# Fitting a nanobody to molybdopterin converting factor subunit 1

How does a protein grip a surface that is partly oily and partly polar? Our target, molybdopterin converting factor subunit 1 from an Oligoflexia bacterium, offers phenylalanines, short aliphatic side chains, charged groups and exposed backbone, all close together. A binder has to cover the nonpolar parts without stranding polar groups away from water. Every structure and binding effect here is computed, and none is measured.

The target sequence: MTQILKSIEVKYFAILREQANLSEERVEVAADCRTYGELYALLKEKHSFTLPLKMIQVAVDDRFASLDHEIRESARVVFIPPVAGG

The starting nanobody: QVQLQESGGGLVQAGGSLRLSCAASGGISSFFLMAWFRQAPGKAREFAAGILIELGATDYEDSVKGRFTISRDNAKNTMYLQMNSLKPEDTAVYYCAAVRDYAGPGPDYLEEYNYWGKGTQVTVSS

Computed backbone of the complex, before any changes:
């Protein structure tokens, strides 16, 4: 009966920070949310992000990672959108 | 006009260390992503390491992982590459690269980078 949840920290950057109206949040995800790409899809729905997954990169624990990698407990996650510098 | 200037290259014995520096004339804080590429004789220019300037997230080519460390110091307007446990295979010209407008394919894509230094030679003797 005990459901195992993963607790992760998500930091938002650029347009994602604006759309979430948050710079970071602690998120608990169920085991059936397996990958960082699936995590983005959940957060996209929650915050009404406009960017599709194909335009997003991810960094985990200060290293670039694949959206297909399995979510690790206590991961520090940053979703990285395209950025215009000026 | 922004210019990138590498320094710190030279001749070193296998097993040794070097630290490369990349100074940006206008500072580094305006770049989104900076990287080191290297080109060995007769080979294509290849990604070695990259860093997101504001966030500090890094990426490394597999053959240098654990031996090379990329870092930056915004106050000194400089990006660094600490190279430890050097091997003869690391012999190459090392180029500093940077970009402001990131299109999103990843730090290892050479075509992302609009700003390039002239390169610094690293030679590792056996």
């Amino acid at each position: 009966m005990t459901q195992i949840l993963k607790s992760i920290e998500v930091k938002y950057f650029a347009i994602l920070r604006e759309q979430a109206n948050l710079s970071e949040e602690r998120v608990e995800v169920a085991a059936d949310c397996r990958t960082y790409g699936e995590l983005y899809a959940l957060l996209k729905e929650k915050h009404s992000f406009t960017l599709p997954l194909k335009m997003i990169q991810v960094a985990v624990d200060d290293r670039f990672a694949s959206l297909d990698h399995e979510i690790r407990e206590s991961a520090r996650v940053v979703f990285i959108p395209p950025v215009a510098g000026g | 006009q922004v210019q990138l200037q590498e320094s710190g290259g030279g001749l070193v014995q296998a097993g040794g260390s070097l630290r490369l520096s990349c100074a940006a004339s206008g500072g580094i804080s305006s770049f989104f992503l900076m990287a080191w590429f290297r080109q060995a004789p007769g080979k294509a220019r290849e990604f070695a390491a990259g860093i997101l300037i504001e966030l500090g997230a890094t990426d490394y080519e597999d053959s240098v992982k654990g031996r090379f460390t990329i870092s930056r110091d915004n106050a000194k307007n400089t990006m660094y590459l600490q190279m430890n446990s050097l091997k003869p295979e690391d012999t190459a010209v090392y180029y500093c690269a940077a970009v402001r407008d990131y299109a999103g394919p990843g730090p290892d894509y050479l075509e992302e980078y609009n700003y390039w230094g002239k390169g610094t030679q690293v030679t590792v003797s056996s």

Numbering runs sequentially along each chain, without an antibody scheme. Each design is compared with the parent sequence, the best so far, and its swaps are kept only if it improves on that parent.

## CDR3 and CDR2, from the target's tail to F13

Binder Y102, in CDR3, rests on target I80 and shares a backbone hydrogen bond with V83. Suppose I claim that Y102H makes a better binder. Do you agree? You should disagree: predicted binding is far worse. No reliable pose emerges, perhaps because the smaller, more polar ring covers I80 poorly.

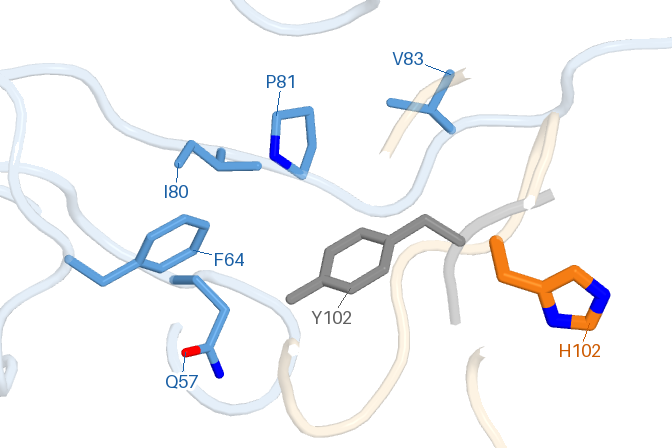
Y102H laid onto the parent's pose near target F64, I80 and V83, with the old side chain gray, the new one orange and target residues blue. Here and below, any dashes link polar atoms that lie close in one sampled model; the text counts only contacts that most of the models share.

Binder E54, in CDR2, only grazes target F13. Does E54M help or harm? Neither, really, in the prediction. Methionine finds no steady contact, which suggests that this position lies at the margin of the site.

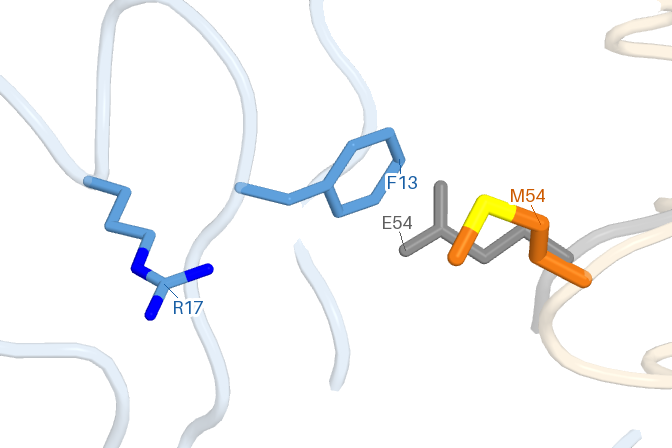
E54M with target F13 and R17.

Binder D101, in CDR3, lies against A84 and hydrogen-bonds to the backbone of G85, in the target's tail. Does D101F enhance affinity? No, predicted affinity is greatly diminished. The complex has no dependable pose. A phenyl ring cannot replace that hydrogen bond, which is a likely cause.

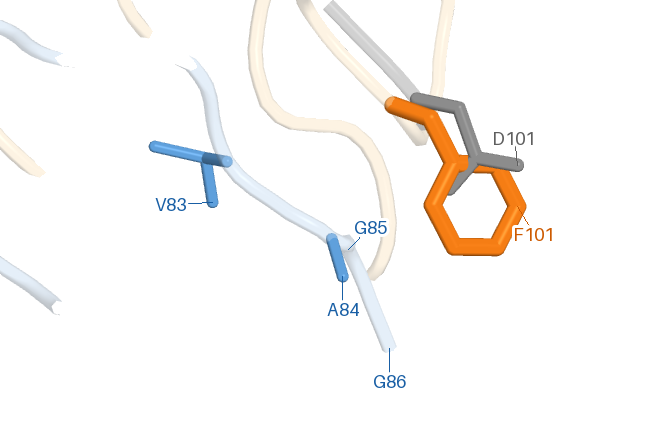
D101F with target V83, A84, G85 and G86.

Binder L55, in CDR2, sits against target F13. Does the L55W variant bind more tightly? No, modelled binding is far weaker. Its placement is uncertain, and the indole may simply be too bulky.

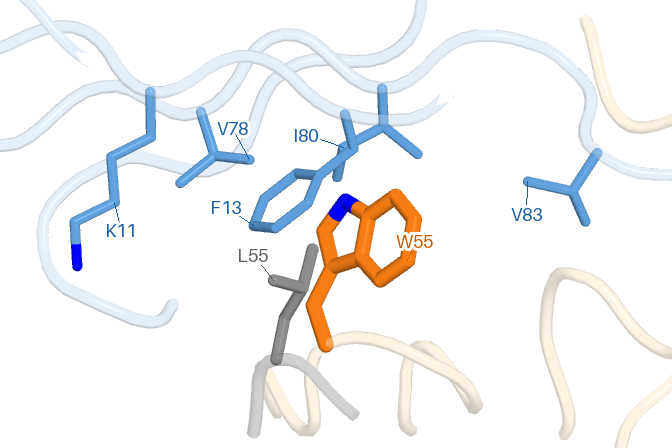
L55W with target K11, F13, V78 and I80.

## The hydrophobic surface of F13, I80 and F64

Binder F32, in CDR1, touches target F13, I80 and V83, while P107, in CDR3, touches F64. Do F32S and P107V together make the association less stable? Yes, it is predicted to be less stable. Valine still reaches F64, but serine only brushes V83 and G85, and binder A57 leaves target D62. New hydrogen bonds to target Q57, G85 and G86 evidently fail to compensate. The lost aromatic ring is a plausible cause, though the swaps are not separated.

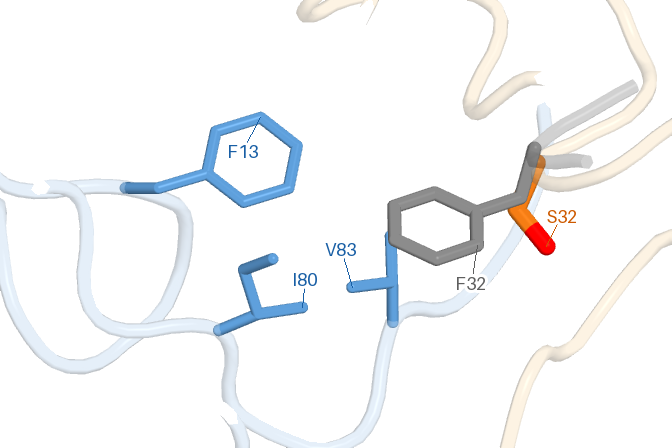
F32S with target F13, I80 and V83.

Return to binder L55 on target F13. Is the L55Q variant a stronger binder? No, it is computed to be far weaker. No trustworthy pose appears. Glutamine is near leucine in size, so its polar amide may be what suits this ring poorly.

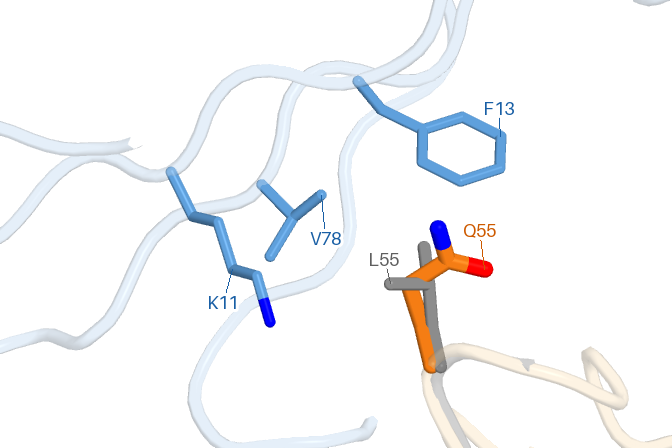
L55Q laid onto the parent's pose near target K11, F13 and V78.

Binder Y102 meets target I80 and V83, and P107 meets F64. Would you agree that Y102R with P107V makes a better binder? The prediction disagrees: binding is far worse. The pose is unresolved. Replacing a ring with a charge beside I80 could be costly, but the valine may contribute too.

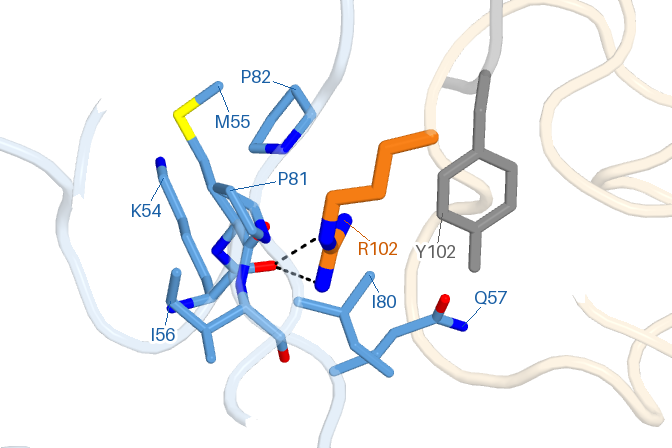
Y102R with target Q57, I80, P81 and P82.

Binder D59, in CDR2, leans on target F64. Does D59K help or harm? It helps predicted binding, and this design becomes the parent sequence. Lysine touches the same residue, so the contacts alone do not explain the gain. Its long hydrocarbon stem and positive tip may suit an aromatic ring better than a short carboxylate does.

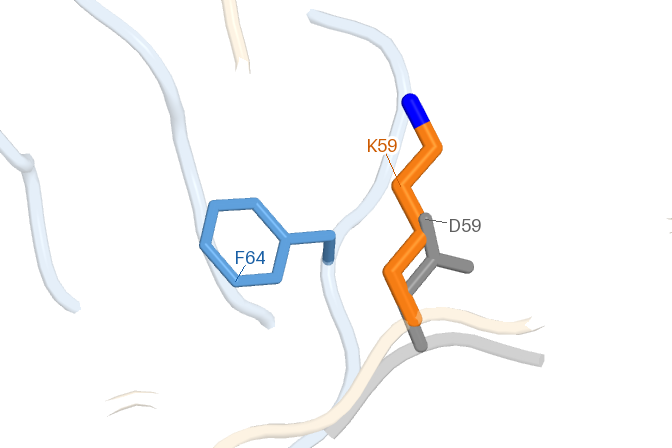
D59K with target F64.

In CDR3, binder R100 skims target V83, A84 and G85, and G104 skims target M55, Q57 and P82. Do R100T and G104F enhance affinity? No, computed affinity drops sharply. The new ring reaches target M55, but threonine holds no steady contact and binder F32 loses I80. Added bulk may shift the loop, although neither swap can be blamed alone.

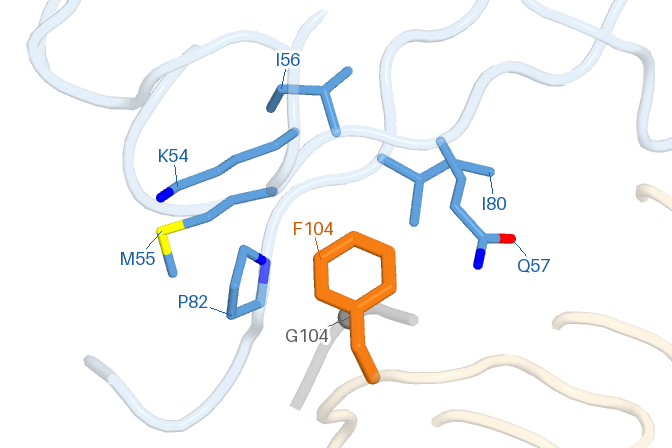
G104F with target M55, Q57, I80 and P82.

Binder K59 now lies on target F64. Does the K59T variant bind more tightly? No, predicted binding is much weaker. Threonine still touches F64, and binder E54 even settles against F13. Like aspartate, though, threonine is short and lacks a positive charge, so length or charge may matter here.

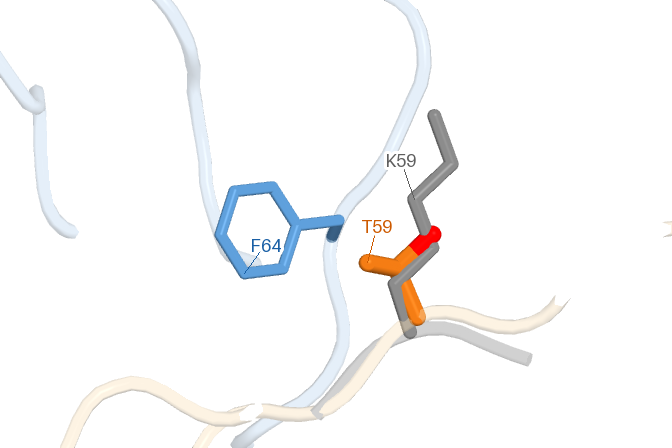
K59T with target F64.

Consider binder L55 against target F13 again. Does L55R make the association less stable? Yes, far less stable in the prediction. No convincing pose forms. Taken with tryptophan and glutamine, arginine suggests that this spot needs both modest size and nonpolar character.

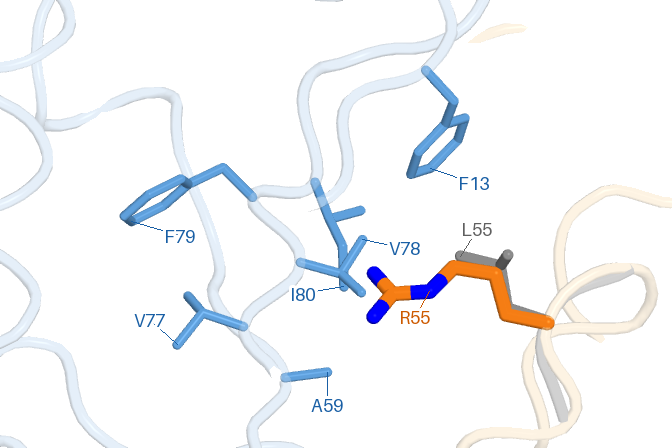
L55R laid onto the parent's pose near target F13, V78 and I80.

## CDR2 along target D62 to F64 and its neighbors

Binder A57, in CDR2, touches target D62, and the backbone of P105, in CDR3, hydrogen-bonds to target Q57. Do A57V and P105S make a stronger binder? Yes, it is predicted to be stronger, and both swaps enter the parent sequence. Valine reaches target A59, D62, R63 and F64, while serine only grazes Q57. Fuller packing by valine is an appealing explanation, but neither swap is tried alone.

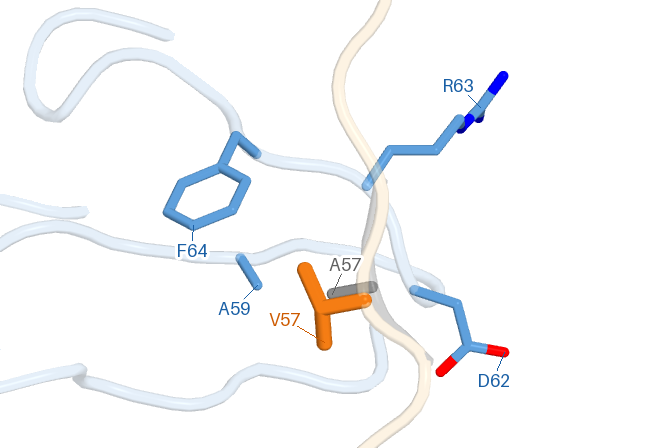
A57V with target A59, D62, R63 and F64.

Binder T58 pairs its backbone with target D62 and F64. In this parent, Y102 touches target P81 and bonds to the backbone of V83. I claim that T58Q with Y102T binds better, so do you agree? Disagree, for modelled binding is far worse. The backbone bonds survive, glutamine adds packing and a hydrogen bond with target R63, and binder G104 bonds to Q57. However, position 102 loses P81, and binder F32 loses I80. Since histidine alone also fares badly at 102, the missing tyrosine is the likelier cause.

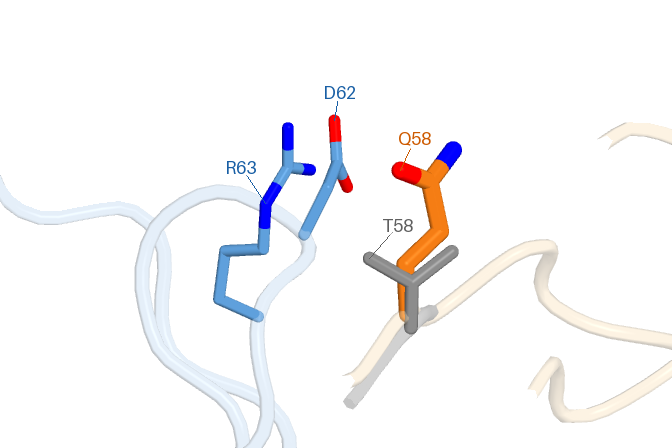
T58Q with target D62 and R63.

Binder E54 rests on target F13 in the current parent. Does E54I help or harm? Neither: predicted binding is about the same. Isoleucine, like methionine, makes no lasting contact, so touching F13 from here seems to be worth little.

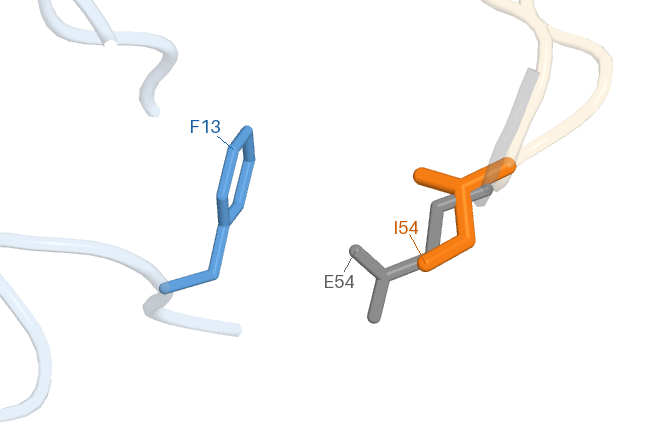
E54I with target F13.

Binder L52, in CDR2, spans target F64 and I80. Does L52I enhance affinity? Yes, predicted affinity is enhanced, and isoleucine joins the parent sequence. It touches the same two residues, while binder Y102 loses P81, so the contacts offer no clear explanation. Branching nearer the backbone may fit the space better or steady the strand.

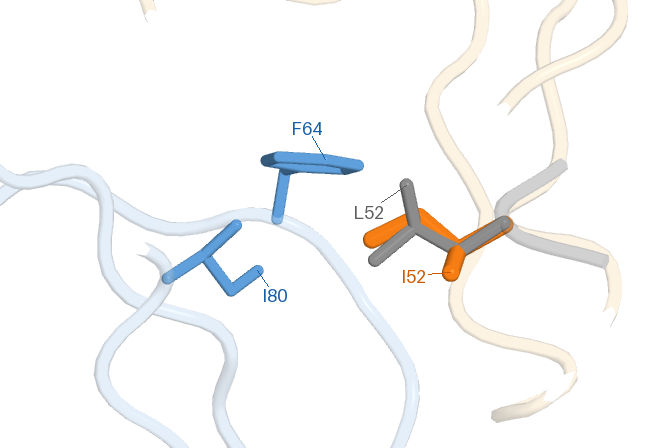
L52I with target F64 and I80.

Binder T58 keeps its backbone pairing with target D62 and F64, and now also hydrogen-bonds to R63. Does the T58R variant bind more tightly? No, computed binding is essentially unchanged. Arginine preserves the pairing and lies against R63, but gives up that hydrogen bond and brings like charges together. The backbone probably does most of the work here.

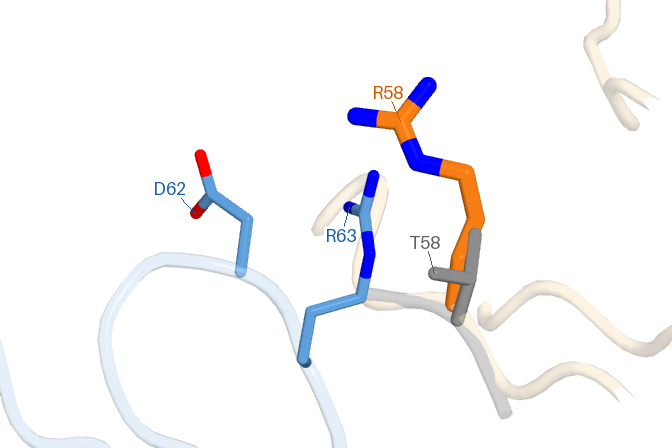
T58R with target D62 and R63.

## What this target wants

The best design overall carries L52I, A57V, D59K and P105S. It is predicted to bind far better than the starting nanobody, with a confidently modelled interface.

Its sequence: QVQLQESGGGLVQAGGSLRLSCAASGGISSFFLMAWFRQAPGKAREFAAGIIIELGVTKYEDSVKGRFTISRDNAKNTMYLQMNSLKPEDTAVYYCAAVRDYAGSGPDYLEEYNYWGKGTQVTVSS

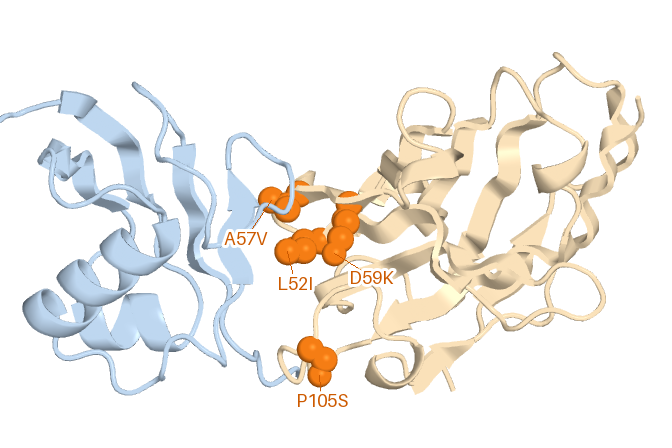
The final complex, with the target pale blue, the binder pale orange and side chains that differ from the start as orange spheres.

So what do the predictions favor? They favor well-fitted nonpolar cover for target F13, F64, I80 and V83. On the binder, that means aromatic F32 and Y102, leucine at 55 and isoleucine at 52, with P107 also resting on F64. Beside that same ring, they prefer lysine at 59 to aspartate or threonine. Valine at 57 fills in along target D62 to F64, though its predicted benefit is shared with S105.

They also favor keeping the polar anchors: the binder's T58 backbone paired with target D62 and F64, its Y102 backbone paired with V83, and D101 bonded to G85. Position 54 tolerates the hydrophobic swaps tried, and 58 tolerates arginine, without gain.

Avoid bulky or polar replacements for binder L55, a ring in place of D101, and the loss of Y102. Be wary of shrinking F32 or enlarging G104, though those changes appear only in pairs. On this surface, an added contact does not by itself mean better predicted binding.